Student: How does an antibody grip a surface of strands where small hydrophobic patches lie among both acidic and basic side chains? The target is a bacterial Fe-S oxidoreductase, possibly just one domain of it.

Target sequence: MQLGTRWSVGATAPEAVPPAVRVAIASEEQILRDQQVDTTAWRWTLTWLERRPVVELDDGTTIRQHADGSISLTRPDPDDD

Starting antibody Fv: VH: QVQLQESGPGLVKPSETLSLTCTVSGFSVSDYFLHWVRQAPGKGLEWLGVIDGSGNTDYNTPFTSRLTISVDTSKNQFSLKLSSVTAADTAVYYCARSNIVYFSHWGQGTLVTVSS VL: EIVLTQSPDFQSVTPKEKVTITCRASQSVDDFLHWYQQKPDQSPKLLIKHASILHSGIPSRFSGSGSGTDFTLTINSLEAEDAATYYCQQTYSSPWTFGQGTKLEIK

Backbone model:
């Protein structure tokens, strides 16, 4: 299994990140700022699944790009156990 | 909502092939990394390997010659085959899901006993 | 292969006390170190990811710290339901490995 790149919330995402995913990352970071979440210790992790990007924030929020170019976002559910 | 469930024979004879299936619901096997982990009775956890939706695999070193992990996206399942089993392969076998690197969801586990 | 050594192997603890469990990696795993709880006859349950990030739904009495080779899981006010075996896991380098486990019992 090949690990991807990690970077801090607020830092520039790797160049390999496609534009639609980069927009989704920026949108999620803005939501976190608006909610005043302390993300000082959090990072994003990028990997590739079926040659498409998967990006995960340390809280479990996951952004995927699908074959048709569409973006899906999954948030952690506090009761999802 | 999200569920993983292991199934397969609970008893396997030595030298035969152990075969298990993990059936998932609430997500597509194509969207996650899918793992097998085992635990011998009274012992710790042992990672066996991982597969993605394209069928790319990575196996723990001792198992590279005996282990095959496969995915069937049309059935939303993935499977394990472990050949040439011995009593040392007796364990509870878990399937698990990761987004990337940690196992947030696990199956309930299934005991497989290798015995004559 | 990266070996994770947990300490102690076993600990018997009075309720409401603070418990510290350590995990030492044979080489740096950065923050790719995660903690799981396993109760008898149950599947493991994720507690802490990336050394210090509490997983969703896990009580705040659990916390984790460390980076590189030395990691700690802390339970700040032990409850009876915390009796379990605890495992650290590294996912820095394949093969992914677990510590040998720490069994925690309540006096």
């Amino acid at each position: 299994m090949q690990l991807g790149t990690r970077w801090s919330v607020g830092a520039t995402a790797p160049e390999a990140v496609p534009p639609a995913v980069r927009v989704a990352i920026a949108s999620e970071e803005q939501i976190l700022r608006d909610q005043q979440v302390d993300t000082t210790a959090w990072r994003w992790t990028l990997t590739w699944l079926e040659r498409r990007p998967v990006v995960e924030l340390d809280d479990g929020t996951t952004i995927r790009q699908h074959a048709d170019g569409s973006i899906s976002l999954t948030r952690p559910d506090p009761d999802d156990d | 909502q999200v569920q993983l469930q292991e199934s397969g024979p609970g008893l396997v004879k030595p030298s035969e092939t152990l075969s298990l299936t993990c059936t998932v619901s609430g997500f597509s096997v194509s969207d996650y990394f899918l793992h097998w982990v085992r635990q011998a009775p009274g012992k710790g956890l042992e990672w066996l390997g991982v597969i993605d939706g394209s069928g790319n695999t990575d196996y723990n070193t001792p198992f590279t010659s005996r282990l095959t992990i496969s995915v069937d996206t049309s059935k939303n399942q993935f499977s394990l085959k472990l050949s040439s089993v011995t009593a040392a392969d007796t364990a509870v076998y878990y399937c698990a899901r990761s987004n990337i690197v940690y196992f947030s969801h696990w199956g309930q586990g299934t005991l497989v006993t290798v015995s004559s | 292969e990266i070996v994770l050594t947990q300490s102690p192997d076993f600990q018997s603890v009075t309720p409401k006390e603070k418990v510290t469990i350590t995990c030492r990696a044979s080489q740096s795993v950065d923050d790719f170190l995660h903690w799981y709880q396993q109760k008898p006859d149950q599947s493991p349950k994720l507690l802490i990811k990336h050394a210090s990030i509490l997983h969703s739904g896990i009580p705040s009495r659990f916390s984790g710290s460390g980076s590189g080779t030395d990691f700690t899981l802390t339970i700040n006010s032990l409850e009876a339901e915390d009796a379990a075996t605890y495992y650290c896991q590294q996912t820095y380098s394949s093969p992914w490995t677990f510590g040998q486990g720490t069994k925690l019992e309540i006096k």

Tutor: It has to cover the nonpolar atoms while leaving charged groups with partners or water. Every structure and binding change here comes from computed interfaces, not measurements. H: and L: mark the antibody's heavy and light chains, and unprefixed residues belong to the target. Numbering is sequential along each chain, without an antibody scheme.

Student: What happens with H:Ser54Asp/H:Ile100Ala?

Tutor: H:Ser54 in CDR-H2 only grazes target Glu50, while H:Ile100 in CDR-H3 rests against Thr45, Thr47, Val54 and Glu56. Predicted binding is much stronger, and this becomes the working design. H:Asp54 forms a salt bridge with Arg52 and a hydrogen bond to the Ala67 backbone. H:Ala100 keeps only Glu56, but H:Asn99 gains contacts with Thr62 and Arg64, and H:Val101 with Thr45. The smaller side chain may let the loop settle, though either substitution could account for the gain.

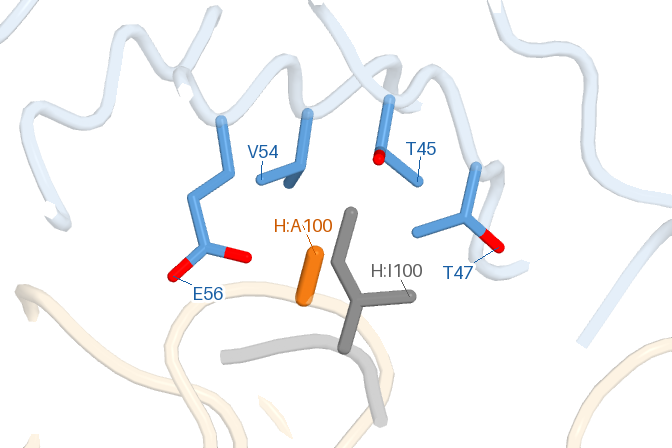
H:Ile100Ala beside Thr45, Thr47, Val54 and Glu56, with the old side chain gray, the new one orange and target residues blue. In every panel, a dashed line is a polar contact in that particular model; the text counts only contacts that most of the models share.

Student: And L:Ser94Met, in CDR-L3?

Tutor: The serine just brushes target Met1. The variant is a poorer predicted binder and is set aside. Methionine does lie against Met1, and CDR-H1 gains contacts, but H:Asn99 loses its backbone hydrogen bond to Arg64. The added contacts may not repay that rearrangement.

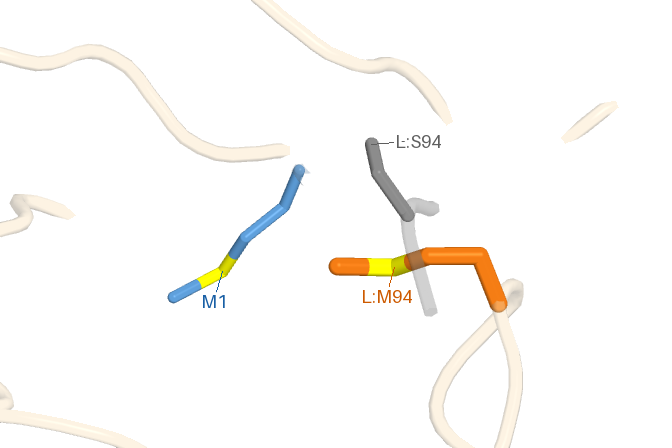
L:Ser94Met next to target Met1.

Student: What does H:Asn56Trp do?

Tutor: This CDR-H2 asparagine sits against Leu49 and Glu50. The substitution is predicted to be very harmful and is dropped. Tryptophan touches the same pair, but H:Phe33 loses Met1 and Thr47, and H:Val50 loses Met1. The rigid ring probably disturbs the neighboring hydrophobic patch.

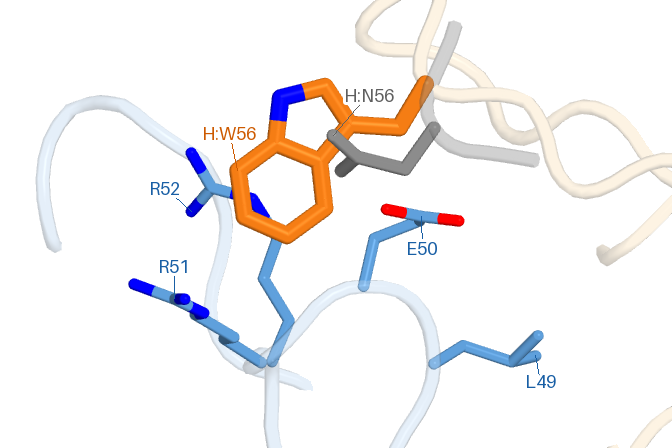
H:Asn56Trp with target Leu49, Glu50, Arg51 and Arg52.

Student: How about H:Phe103Leu?

Tutor: This CDR-H3 phenylalanine has no lasting contact with the target. Leucine gives a better predicted binder and joins the working design. It makes no steady contact either, and H:Asn99 loses a hydrogen bond to Thr62, so the contacts do not explain the gain. Altered packing beneath the loop is one possibility.

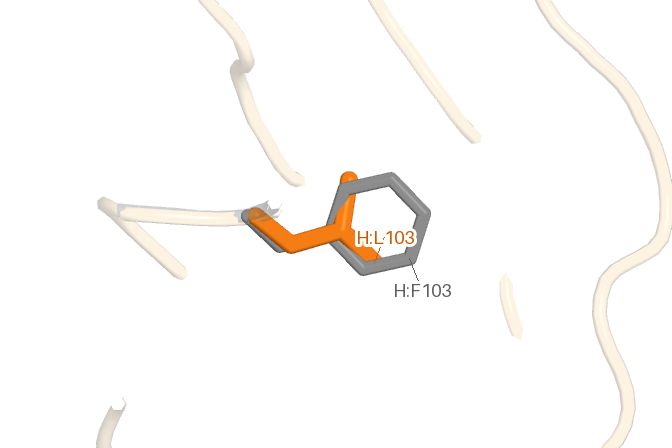
H:Phe103Leu, with no target residue near enough to draw.

Student: What comes of H:His105Lys/L:Phe32Tyr?

Tutor: H:His105 in CDR-H3 skims Asp80, and L:Phe32 in CDR-L1 covers Gly4, Thr5, Arg6 and Thr45. Predicted binding is weaker, so neither is kept. Lysine forms a salt bridge with Asp80, while tyrosine loses Gly4 and Thr5. The lost packing may outweigh the new charge pair, but the trial cannot separate them.

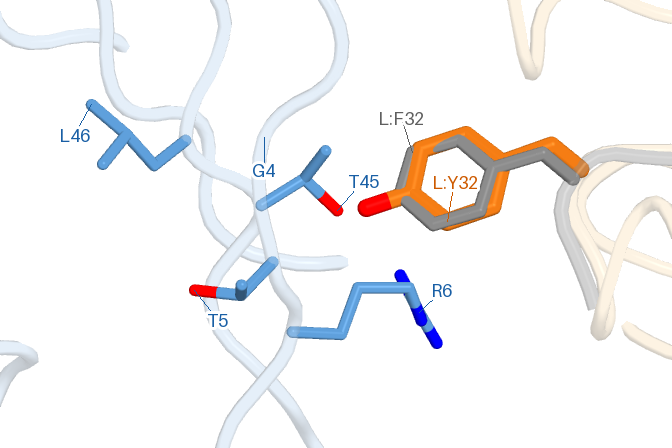
L:Phe32Tyr among target Gly4, Thr5, Arg6, Thr45 and Leu46.

Student: And its neighbor, L:Asp31Trp?

Tutor: The aspartate makes salt bridges with both Arg6 and Arg43. Replacing it is predicted to be harmful, so it stays. Tryptophan hardly reaches Arg6, and a neutral ring presumably cannot stand in for a carboxylate paired with two positive charges.

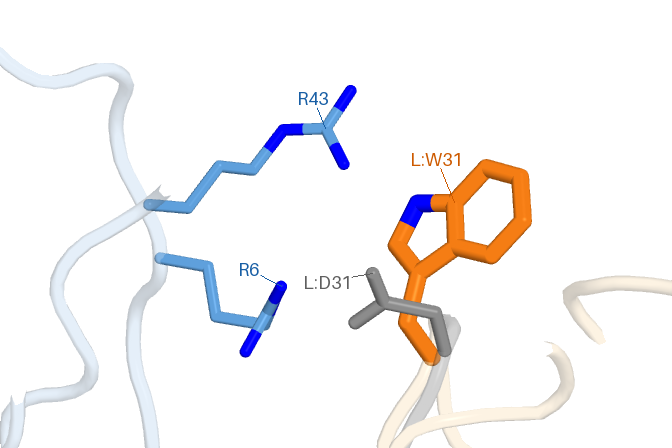
L:Asp31Trp near target Arg6 and Arg43.

Student: How does H:Tyr32Phe/H:Asp54Trp fare?

Tutor: H:Tyr32 in CDR-H1 leans on Thr74, and H:Asp54 hydrogen-bonds to the Ala67 backbone. This is a far poorer predicted binder and is discarded. Phenylalanine only grazes Arg64, tryptophan trades the hydrogen bond for packing against His66, and H:Asp31 also loses Thr74. Either substitution could be loosening this edge of the interface.

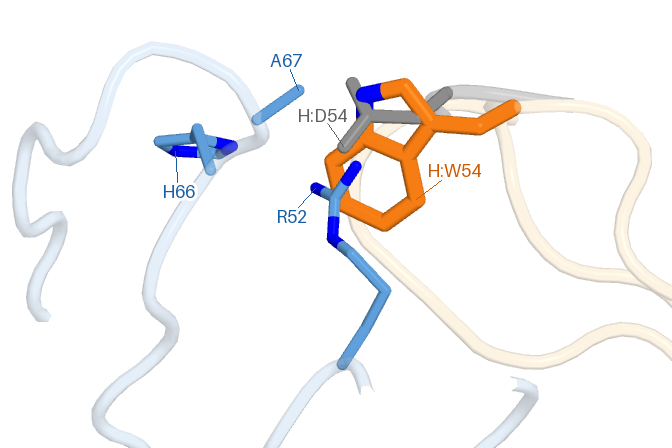
H:Asp54Trp with target Arg52, His66 and Ala67.

Student: What about L:Ser56Lys, in CDR-L2?

Tutor: The serine lies just within reach of Asp81, on the target's acidic tail. Predicted binding is essentially unchanged, and the working design keeps serine. Lysine merely brushes Asp77 and Asp79. Opposite charges probably add little when they form no steady salt bridge.

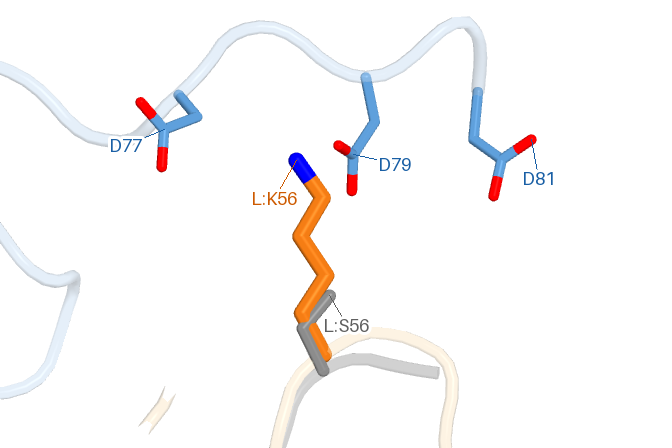
L:Ser56Lys near target Asp77, Asp79 and Asp81.

Student: What follows from H:Tyr102Ala?

Tutor: This CDR-H3 tyrosine lies against Glu56 and hydrogen-bonds to it. The substitution is predicted to be harmless, though it is not adopted. Alanine has no steady contact and H:Val101 loses Thr45, but L:Lys49 now forms a salt bridge with Glu56 and a hydrogen bond to the Asp58 backbone. That replacement partner may offset the loss.

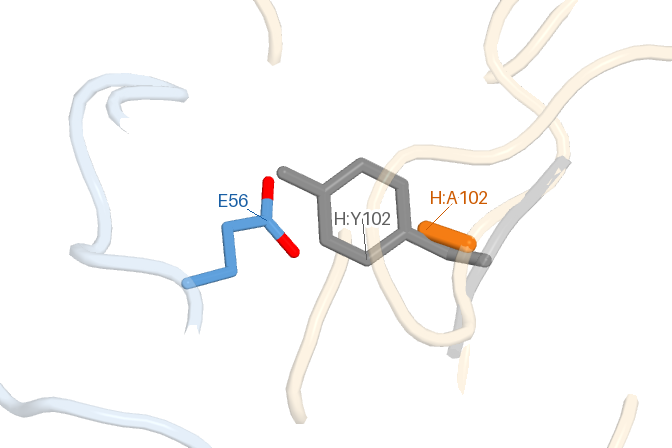
H:Tyr102Ala beside target Glu56.

Student: And H:Asp54Ser/H:Leu103Ser?

Tutor: H:Asp54 holds the Ala67 backbone, while H:Leu103 has no steady target contact. Predicted binding is much weaker, and both residues stay as they are. The pose shifts: H:Ser54 hydrogen-bonds to Glu50, H:Ser103 still lacks a target partner, and packing is lost at Leu49, Val54 and Thr74 despite new hydrogen bonds elsewhere. Losing the acid, losing hydrophobic support for CDR-H3, or both could be responsible.

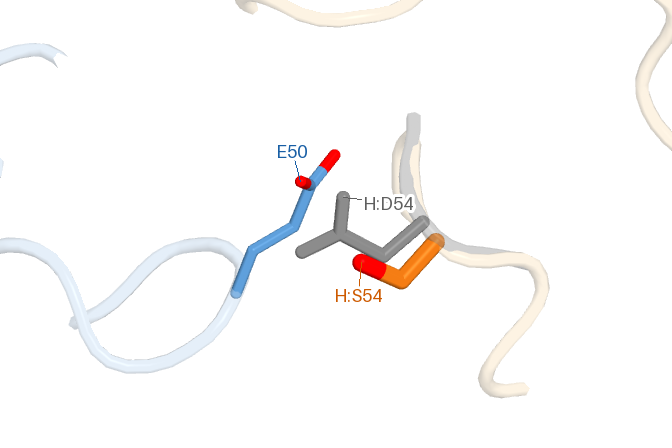
H:Asp54Ser near target Glu50, with the old binder laid onto the new pose.

Student: What does H:Asn56Arg give?

Tutor: The asparagine rests on Leu49 and Glu50. The variant is about as good a predicted binder and is not carried forward. Arginine keeps both contacts and adds Arg52, where like-charge repulsion may cancel the extra packing. Its flexibility may explain why it is tolerated where tryptophan is not.

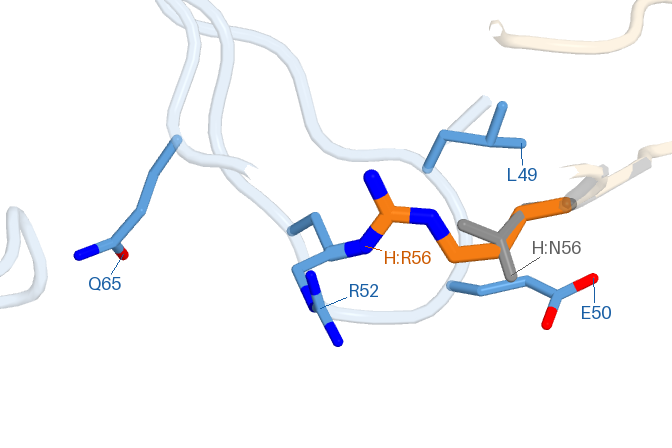
H:Asn56Arg with target Leu49, Glu50, Arg52 and Gln65.

Student: How about H:Ile51Leu, also in CDR-H2?

Tutor: Isoleucine makes only glancing contact with Leu49. Predicted binding stays about level, so isoleucine remains. Leucine meets Leu49 just as lightly, suggesting that the target scarcely senses the swap.

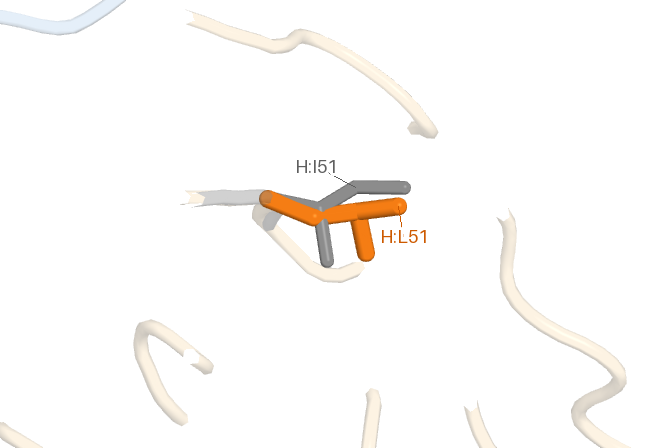
H:Ile51Leu, with no target residue close enough to show.

Student: And H:Ala100Pro?

Tutor: The alanine sits against Glu56. Proline is predicted to be very harmful and is rejected. No reliable bound arrangement emerges, so there are no new contacts to interpret. Proline restricts the backbone and removes its amide hydrogen, which may distort CDR-H3.

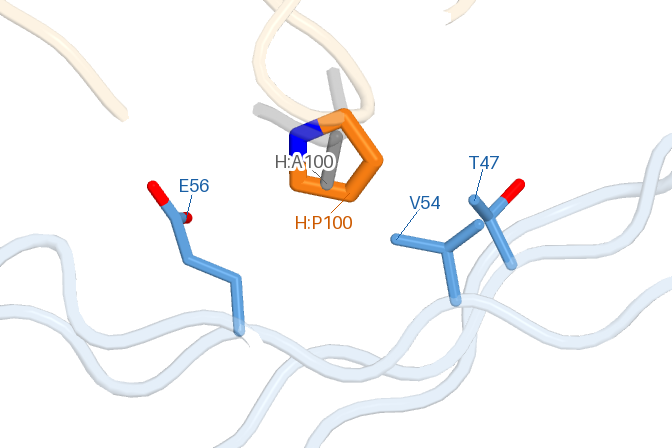
H:Ala100Pro with target Thr47, Val54 and Glu56.

Student: What happens with H:Ser30Pro/H:Tyr102Met?

Tutor: H:Ser30 in CDR-H1 skims His66, and H:Tyr102 has its packing and hydrogen bond with Glu56. The pair makes a poorer predicted binder and is left behind. Proline only brushes Arg64, and methionine Glu56. H:Val101 loses Thr45, although H:Asp54 regains its salt bridge to Arg52. Since H:Ala102 is tolerated, proline is a suspect, but here L:Lys49 gains no salt bridge to Glu56, so methionine may also contribute.

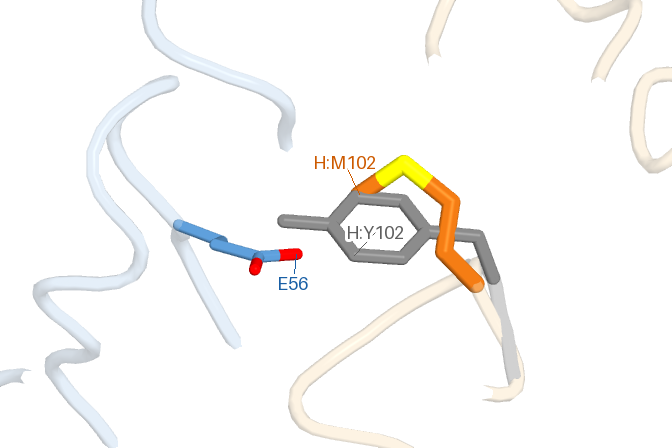
H:Tyr102Met next to target Glu56.

Student: What about H:Arg97His?

Tutor: This arginine, at the base of CDR-H3, has no steady target contact in the working design. Predicted binding is weaker with histidine, so arginine stays. Histidine has no such contact either, leaving the result unexplained. Loop support or attraction to the acidic tail might be involved.

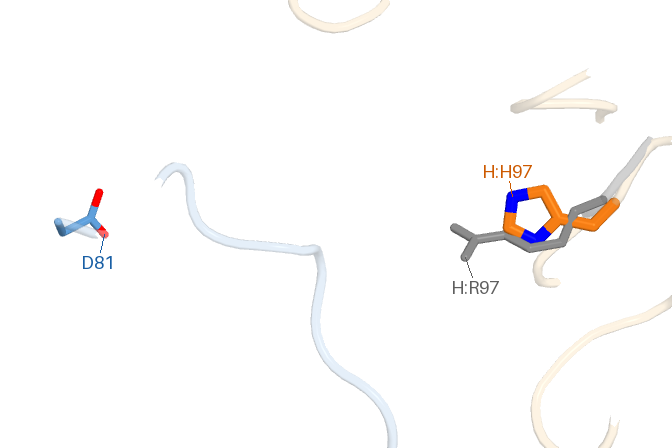
H:Arg97His with target Asp81.

Student: How does H:Phe33Leu fare?

Tutor: The CDR-H1 ring lies across Met1, Leu49 and Val54. The substitution is predicted to be helpful and enters the working design. Leucine keeps Met1 and Val54, the H:Ser30 backbone hydrogen-bonds to Arg64, and H:Asp54 meets His66. Meanwhile H:Asn99 loses Thr62 and Arg64, and L:Ile53 loses Asp58. With contacts both gained and lost, a better fit for the smaller hydrophobic side chain is only an inference.

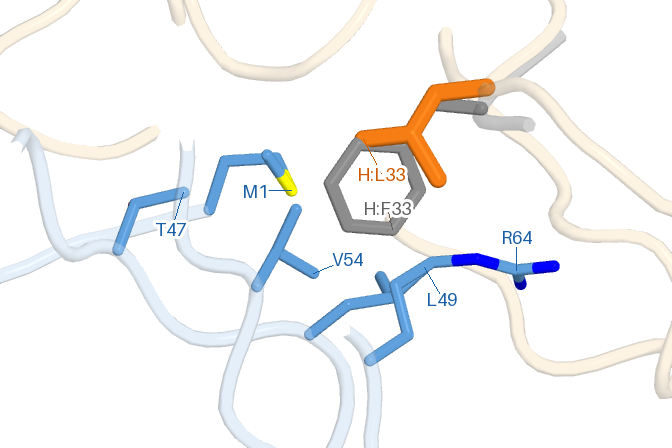
H:Phe33Leu among target Met1, Thr47, Leu49, Val54 and Arg64.

Student: And H:Asn56Asp/L:Ser94Ala?

Tutor: H:Asn56 now hydrogen-bonds to Arg52 as well as touching Leu49 and Glu50, and L:Ser94 shares a backbone hydrogen bond with Met1. Together the substitutions are predicted to be harmless, but they are not kept. Aspartate retains the packing and forms a salt bridge with Arg52, while alanine only grazes Gln2. H:Leu33 and H:Val50 lose Met1, and H:Thr57 loses its hydrogen bond to Glu50, so gains and losses may cancel.

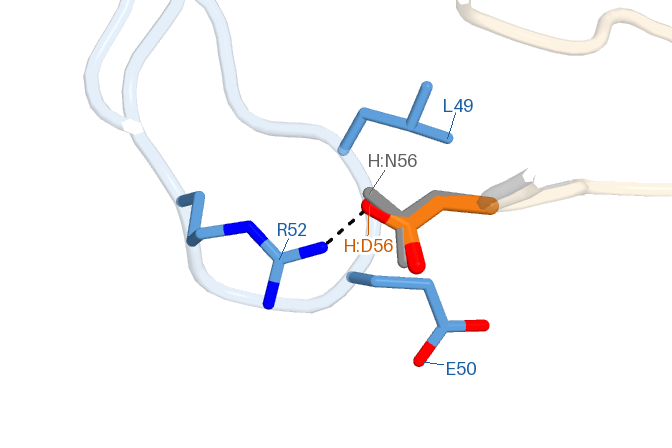
H:Asn56Asp beside target Leu49, Glu50 and Arg52.

Student: Which design comes out best overall?

Tutor: The one carrying H:Phe33Leu/H:Ser54Asp/H:Ile100Ala/H:Phe103Leu. It is a far better predicted binder than the start, and its interface is modelled with confidence.

Final sequence: VH: QVQLQESGPGLVKPSETLSLTCTVSGFSVSDYLLHWVRQAPGKGLEWLGVIDGDGNTDYNTPFTSRLTISVDTSKNQFSLKLSSVTAADTAVYYCARSNAVYLSHWGQGTLVTVSS VL: EIVLTQSPDFQSVTPKEKVTITCRASQSVDDFLHWYQQKPDQSPKLLIKHASILHSGIPSRFSGSGSGTDFTLTINSLEAEDAATYYCQQTYSSPWTFGQGTKLEIK

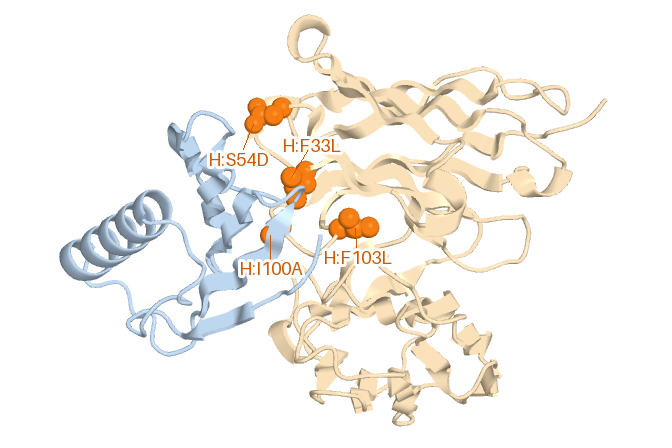
The whole final complex, with the target pale blue, the binder pale orange and side chains that differ from the start as orange spheres.

Student: So what does this target want from a binder?

Tutor: The predictions favor a compact hydrophobic center. H:Leu33, H:Val50 and L:Trp96 gather around target Met1, H:Val101 covers Thr45 and Thr47, and L:Phe32 lies over Gly4 to Arg6. Leucine does better than phenylalanine at both H:33 and H:103, though the latter probably acts indirectly.

Around that center, they favor well-placed polar partners, most clearly an acid at L:31 for Arg6 and Arg43. An acid at H:54 and a small residue at H:100 are supported as a pair. Target Glu56 takes hydrogen bonds from H:Asn99 and H:Tyr102, though L:Lys49 appears able to cover for the tyrosine.

They disfavor tryptophan at H:56 or L:31, proline at H:100, methionine at L:94 and histidine at H:97. Both paired substitutions that remove H:Asp54 also fare very poorly. Extra positive charge toward the acidic tail brings no predicted gain in these trials, so the predictions favor preserving the central fit over adding contacts at the rim.